# Swaps in a minibinder against a DUF2294 domain

The target is a DUF2294 domain-containing protein from Solirubrobacterales.

Target sequence: MRSAISQAIVRIHAEYYGKGATQAKTYVWDNLVVTVLRDVLTVAERTLIEVDRADTVRDVRAKFQFSLEPTFRAAVERLTGRRVHSFMSQVDPGNGCGVEVFVLEPLAQGNDDDGPAAA

Starting binder: GAAAAREALAEDIGKLLQEYFDELIDILEDAIEEGDEKQVKKAKKAMKEIMKQFMKILGLIPEGNYPVKKIFEEFEDKIRRLEEKEKKREAA

Predicted complex (target, then binder):
């Protein structure tokens, strides 16, 4: 499961950001899934950083991550069988690292109650 | 549904790639004027990579998505003008 999540996240990066990471590690603690990626920047992004446009890269990456949220959610939900409650994403342009954080909903408990709660 | 969401995503990514491209055009133009050949080469390489990514994203956008296609054509025009400017400077 952890390896499959890492591979899916790297493929999303390759397909949509233009470059996959060279390293990805996924950690799972209860309902928290964290993927840490290294070497995530494209040639274009590195060039912009070299000429003091790191704020542009940070801002554009944030917009990419907002646009890709449904794609990231779908991949993690498919691989875990659990719903994603919250998605948080960040890139560190200075070090070429990224992090994808998924807070999963708790396992379903009490939601299958068909009793008098029906309105 | 899924097709509409994919089209919206491709349009968003195209606009975001435009932000990178616009910055690189400014960098390339300054580098040409200063005669910084190393920076000209770097900026051109970066822009070529973005154009390739743009072409890939355009394959996901329906024919009627005029703003992104127009943006791509404008980039081609800007590159052509900068190449002419570069040649004119070399001839002088």
């Amino acid at each position: 499961m952890r390896s499959a999540i890492s591979q899916a996240i790297v493929r999303i990066h390759a397909e949509y950001y233009g470059k996959g990471a060279t390293q990805a590690k996924t950690y799972v603690w209860d309902n928290l899934v964290v993927t840490v990626l290294r070497d995530v920047l494209t040639v274009a992004e590195r060039t912009l950083i070299e000429v003091d446009r790191a704020d542009t890269v940070r801002d554009v990456r944030a917009k990419f991550q907002f646009s890709l949220e449904p794609t990231f959610r779908a991949a993690v939900e498919r691989l875990t069988g659990r719903r994603v409650h919250s998605f948080m994403s960040q890139v560190d342009p200075g070090n070429g690292c990224g992090v994808e954080v998924f807070v999963l909903e708790p396992l379903a408990q009490g939601n299958d109650d068909d009793g008098p709660a029906a309105a | 549904g899924a097709a509409a969401a994919r089209e919206a995503l491709a349009e968003d990514i195209g606009k975001l790639l435009q932000e990178y491209f616009d910055e690189l055009i400014d960098i390339l133009e300054d580098a040409i004027e200063e005669g910084d050949e190393k920076q000209v080469k770097k900026a051109k390489k970066a822009m070529k990579e973005i154009m390739k990514q743009f072409m890939k994203i355009l394959g996901l956008i329906p024919e009627g998505n005029y703003p992104v296609k127009k943006i791509f054509e404008e980039f081609e025009d800007k590159i052509r003008r900068l190449e002419e400017k570069e040649k004119k400077r070399e001839a002088a």

All structures and binding effects described here are computed, and none has been measured.

1. Q: What does E23Y, in the binder's first helix, do to the starting design, our initial reference?

A: The predicted effect is strongly negative. E23 forms a salt bridge with target R53, which an uncharged tyrosine cannot keep. The mutant has no reliable modelled placement on the target, so losing the charge pair is only a plausible cause.

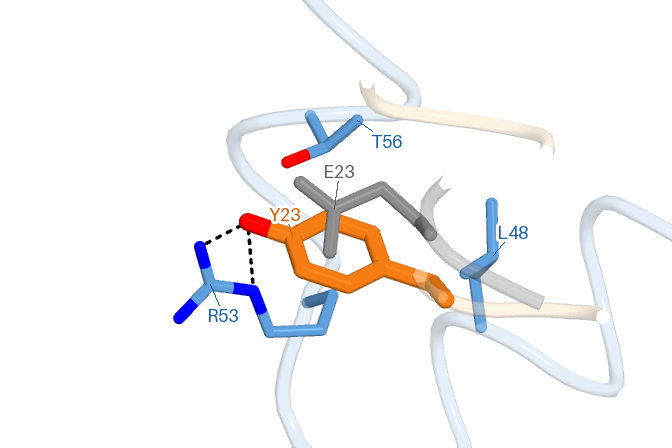
Binder swap E23Y near target L48, R53 and T56, with the old side chain gray, the new one orange and target residues blue. Only one of the repeated predictions is pictured each time, with dashes for its possible hydrogen bonds; the text counts only contacts that most of the models share.

2. Q: How does E19I, in the same helix, fare?

A: It is favored by the calculation. E19 lies against target V60 and pairs with target K63, while isoleucine keeps only the V60 contact. A nonpolar neighbor for that valine apparently outweighs the salt bridge. This mutant becomes the reference.

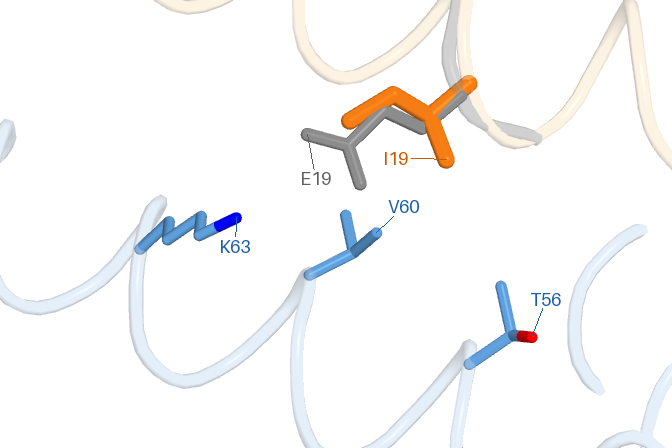
E19I with target T56, V60 and K63.

3. Q: What happens with L9F, early in the first helix?

A: The swap is predicted to be deleterious. Phenylalanine meets target Y16, S67 and L68 just as leucine does, but binder I57 loses touch with target Y16. The rigid ring may fit less comfortably, and the reference keeps L9.

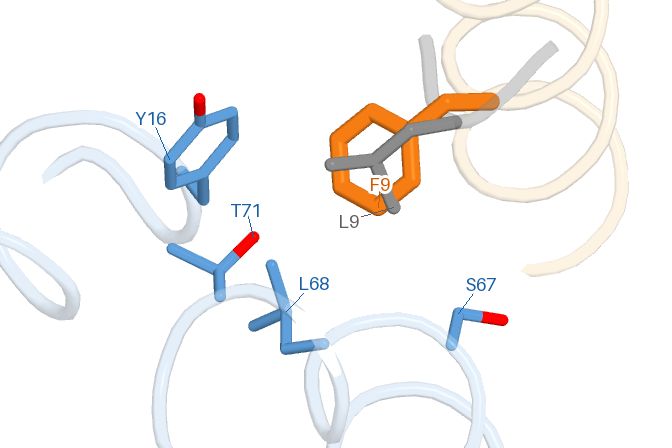
L9F with target Y16, S67, L68 and T71.

4. Q: What about Q53V, in the binder's second helix?

A: The calculation disfavors it. Q53 hydrogen-bonds to the backbone of target Y16 and Y17 and rests on target G18. Valine only grazes Y17, and binder I57 again leaves Y16. A branched, nonpolar side chain may be a poor match for exposed backbone. Q53 stays.

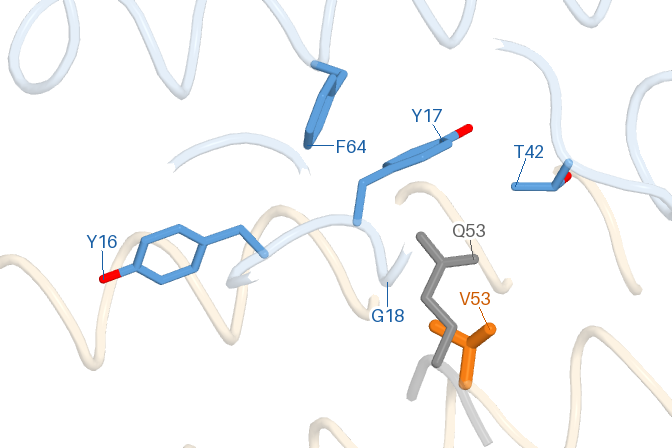
Q53V with target Y16, Y17, G18, T42 and F64.

5. Q: How does the second-helix swap K45A compare with the reference?

A: It is predicted to be neutral. Lysine leans on target V43, whereas alanine has no lasting contact, so this interaction seems to contribute little. The swap is not carried forward.

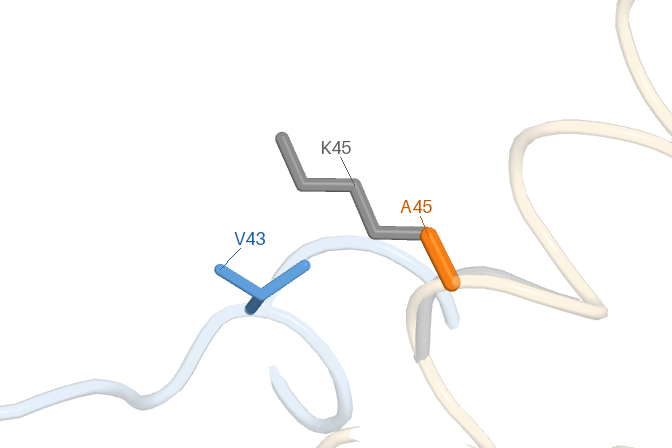
K45A with target V43.

6. Q: What does Q53N do?

A: The predicted effect is negligible, and the reference stands. Asparagine keeps the target G18 contact without the backbone hydrogen bonds, while binder L24 and A46 gain contacts with target T47 and V43, respectively. Losing those bonds therefore cannot alone explain the valine result. Polarity or shape may matter more.

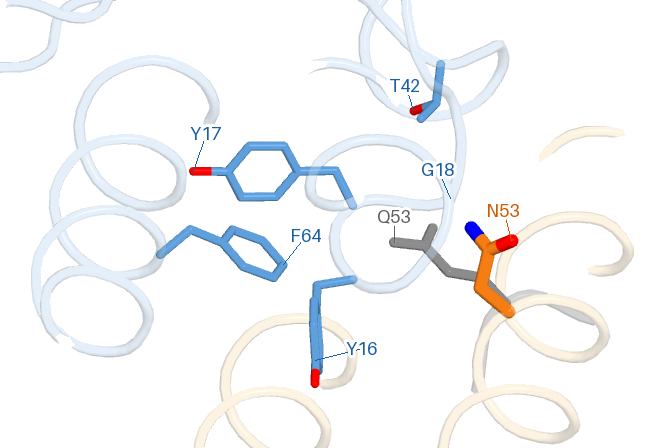
Q53N with target Y16, Y17, G18, T42 and F64.

7. Q: What follows from L60I, late in the second helix?

A: The calculation shows no real preference. Leucine touches target E15 and Y16, and its isomer reaches only Y16. The E15 contact looks dispensable, and L60 remains.

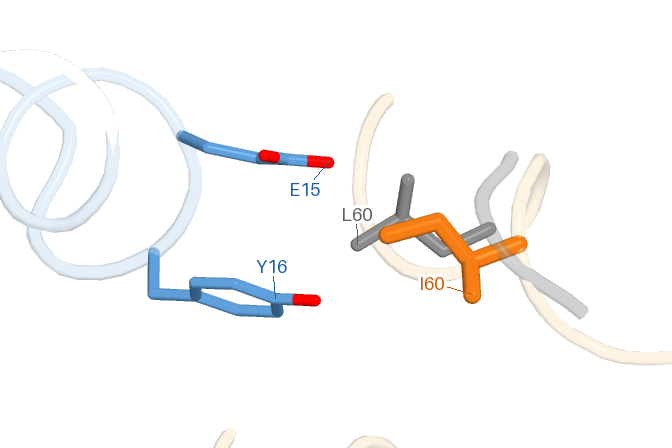
L60I with target E15 and Y16.

8. Q: And L60F?

A: This swap is predicted to be neutral too. The ring retains target E15, but both it and binder I57 lose contact with target Y16, apparently at little cost. The reference is unchanged.

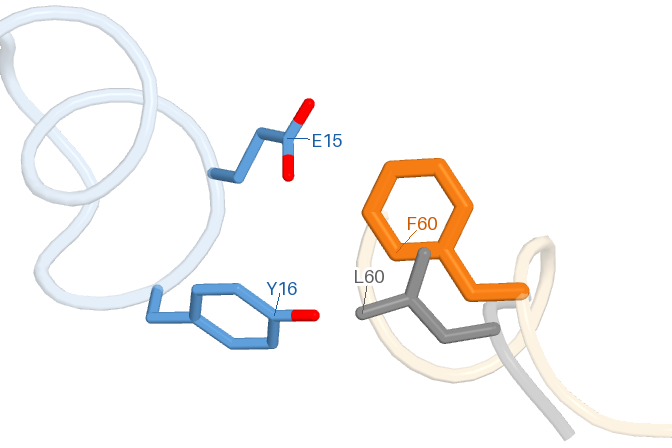
L60F with target E15 and Y16.

9. Q: How does a charge at that position, L60E, fare?

A: The predicted effect is again negligible. Glutamate trades leucine's packing for a like charge near target E15, and target T47 gains binder L24 as a partner while losing binder A46. Such tolerance suggests an exposed edge where water softens repulsion. L60 stays.

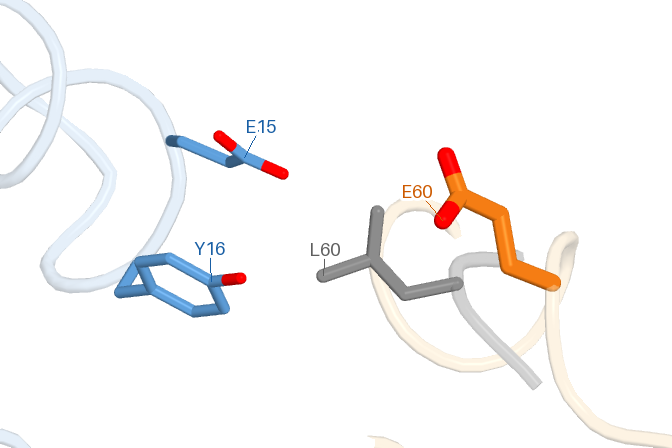
L60E with target E15 and Y16.

10. Q: What is the combined effect of L16A and I27V in the first helix with I50V and Q53N in the second?

A: The set is predicted to be beneficial and becomes the reference. Though smaller, A16 still meets target K63 and F64, and V27 still meets target V51 and R53. V50 now only brushes target A44, and N53 exchanges its backbone hydrogen bonds for faint contact along target E15 to G18. Binder D12 gains a hydrogen bond to target S67, and binder L24 reaches target T47. Shorter side chains may let the helices settle closer, but no single swap can take the credit.

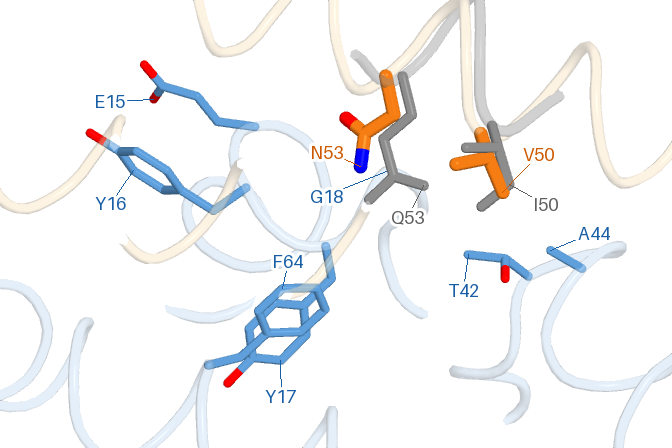
Q53N and I50V with target E15, Y16, Y17, G18, T42, A44 and F64.

11. Q: How does L9F behave in this new reference?

A: Its predicted effect is once more negative, so L9 is kept. Either side chain contacts target Y16, S67 and L68, and the mutant even adds a contact between binder I13 and target S67. The contacts do not explain the penalty.

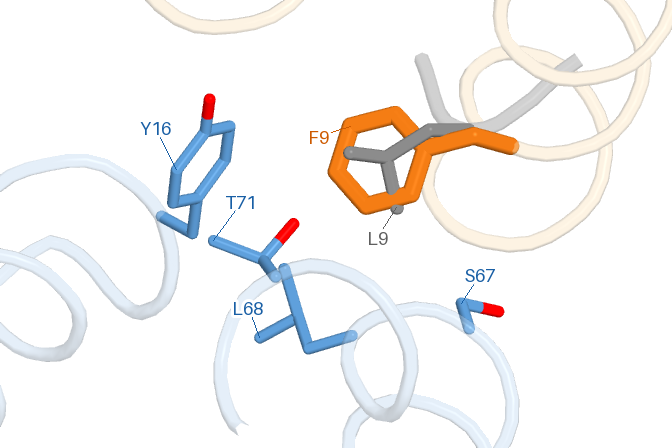
L9F with target Y16, S67, L68 and T71.

12. Q: What happens with Y20E, midway along the first helix?

A: It is disfavored by the calculation and dropped. Y20 hydrogen-bonds to target E45 and nestles among target E45, L48, T56, V57 and V60. Glutamate gives this up and puts a negative charge beside E45, probably a mismatch for a largely nonpolar pocket. Binder D26 gains a salt bridge with target R53, while binder D12 loses its bond to target S67.

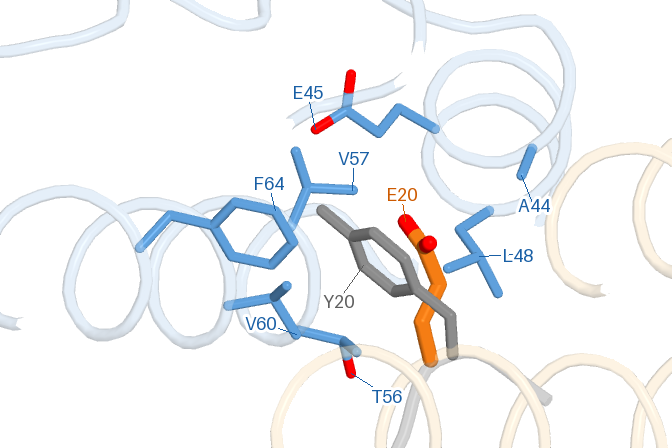
Y20E with target A44, E45, L48, T56, V57, V60 and F64.

13. Q: What does M47L, in the second helix, do?

A: The predicted effect is positive, and the mutant becomes the reference. Neither residue touches the target consistently, and binder K56 actually loses contact with target E15. The interface offers no explanation, though leucine might improve the binder's internal packing.

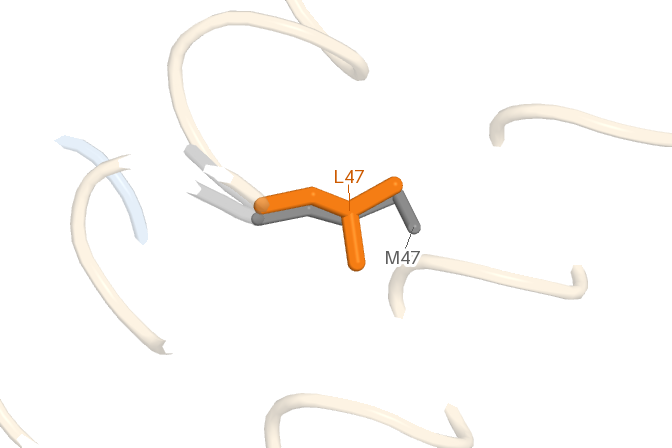
M47L, with no target residue near enough to draw.

14. Q: How do Y20M, A46S, N53R and I57V fare together?

A: The combination is predicted to be deleterious and is set aside. M20 touches target A44, E45 and V60 but lacks tyrosine's hydrogen bond and its contacts with target L48, T56 and V57. S46 keeps target A44, loses V43 and hydrogen-bonds to T47. Binder R53 lies more fully on target Y17 and G18, and V57 retains target Y16. Elsewhere, binder L24, E49 and I61 lose packing contacts. The emptier pocket at position 20 is a likely contributor, though the swaps cannot be separated.

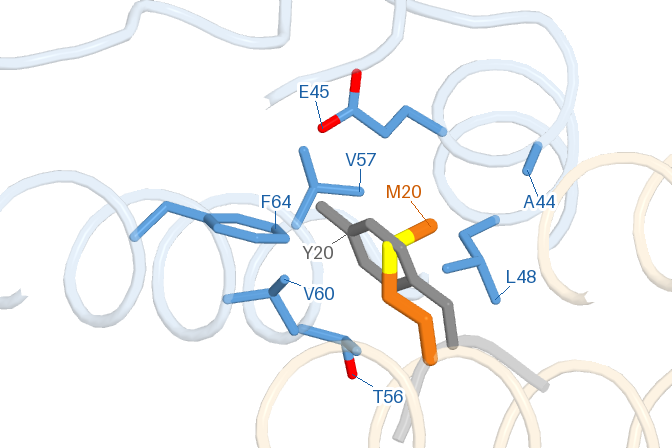
Y20M with target A44, E45, L48, T56, V57, V60 and F64.

15. Q: What about M51F, also in the second helix?

A: The calculation disfavors this swap, so M51 stays. Neither side chain has a persistent target partner. Binder A16 gains contact with target K63, while binder I61 loses target Y16. The ring may disturb the binder's own packing, but the contacts leave the cause open.

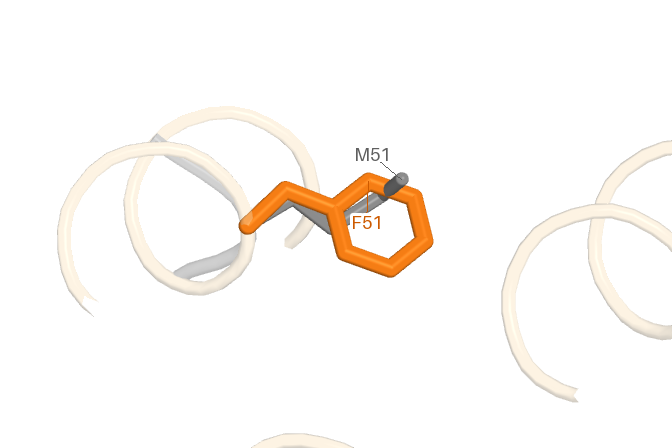
M51F, with no target residue near enough to draw.

16. Q: What results from combining I13E, Y20F, D30T and E49R?

A: The predicted effect is strongly negative, and none is retained. Position 13 moves from target F64 to K63. F20 keeps much of tyrosine's packing but cannot hydrogen-bond to target E45, and T30 loses a faint contact with target R53. R49 merely skims target G18, whereas E49 hydrogen-bonds to target T42 and the backbone of V43 and A44. The binder shifts, with L9 and D12 losing their hold around target S67. Disrupting both helices' anchors probably accounts for this, with no one swap isolated.

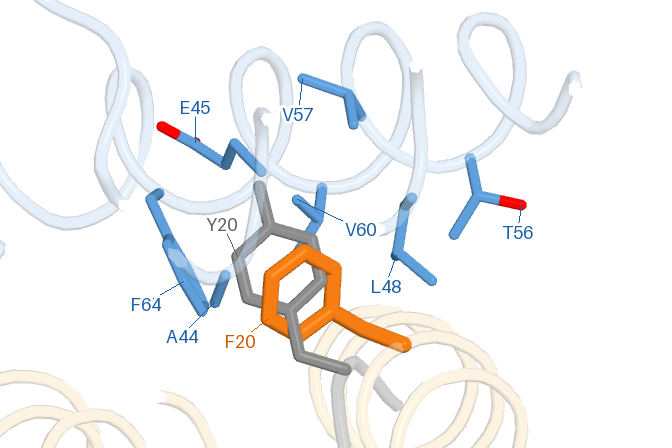
Y20F with target A44, E45, L48, T56, V57, V60 and F64.

17. Q: How does V50W, in the second helix, fare?

A: It is strongly disfavored by the calculation. Tryptophan presses on target A44, which valine only brushes. Binder A16 and E23 gain contacts, but L9 loses target L68, D12 its bond to target S67, and K45 target V43. The bulky ring probably unseats its surroundings, and V50 stays.

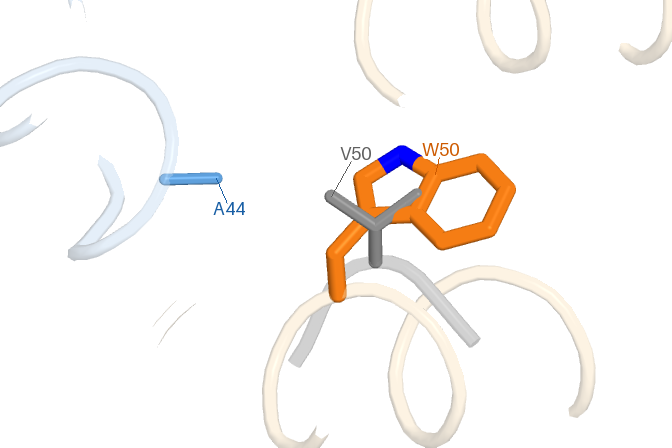
V50W with target A44.

The best design overall is the reference from mutant 13, carrying L16A, E19I, I27V, M47L, I50V and Q53N. It is predicted to be far better than the start, with a confidently modelled interface.

Final binder: GAAAAREALAEDIGKALQIYFDELIDVLEDAIEEGDEKQVKKAKKALKEVMKNFMKILGLIPEGNYPVKKIFEEFEDKIRRLEEKEKKREAA

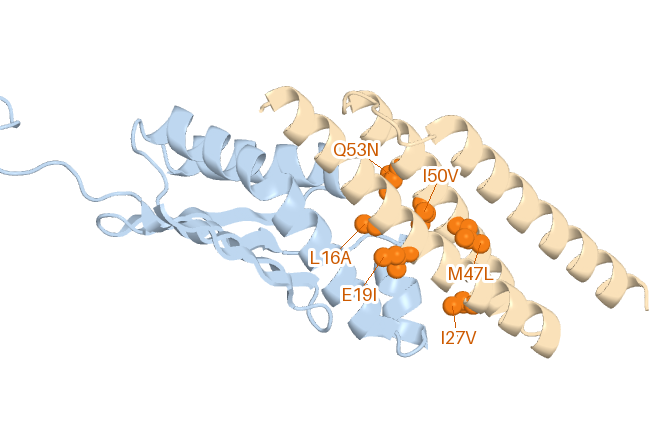
The final complex, with the target pale blue, the binder pale orange and side chains that differ from the start as orange spheres.

Against this target, the predictions favor a largely nonpolar first-helix face. Binder Y20 fills the pocket around target L48, V57 and V60 and hydrogen-bonds to target E45. Binder L9 covers target L68, I13, A16 and L17 cover F64, I19 meets V60, and L24 and V27 lie along L48 and V51.

Polar contacts frame that face: binder E23 with target R53, D12 with target S67, K42 with target E50, and E49 with the target's T42 to A44 stretch. Of these, only E23 is tested alone. The calculations also favor a modest aliphatic side chain at binder position 50, an amide at 53 and leucine at 47, while 45 and 60 are tolerant. They argue against aromatic rings at 9, 23, 50 and 51, valine at 53, and a negative charge at 20.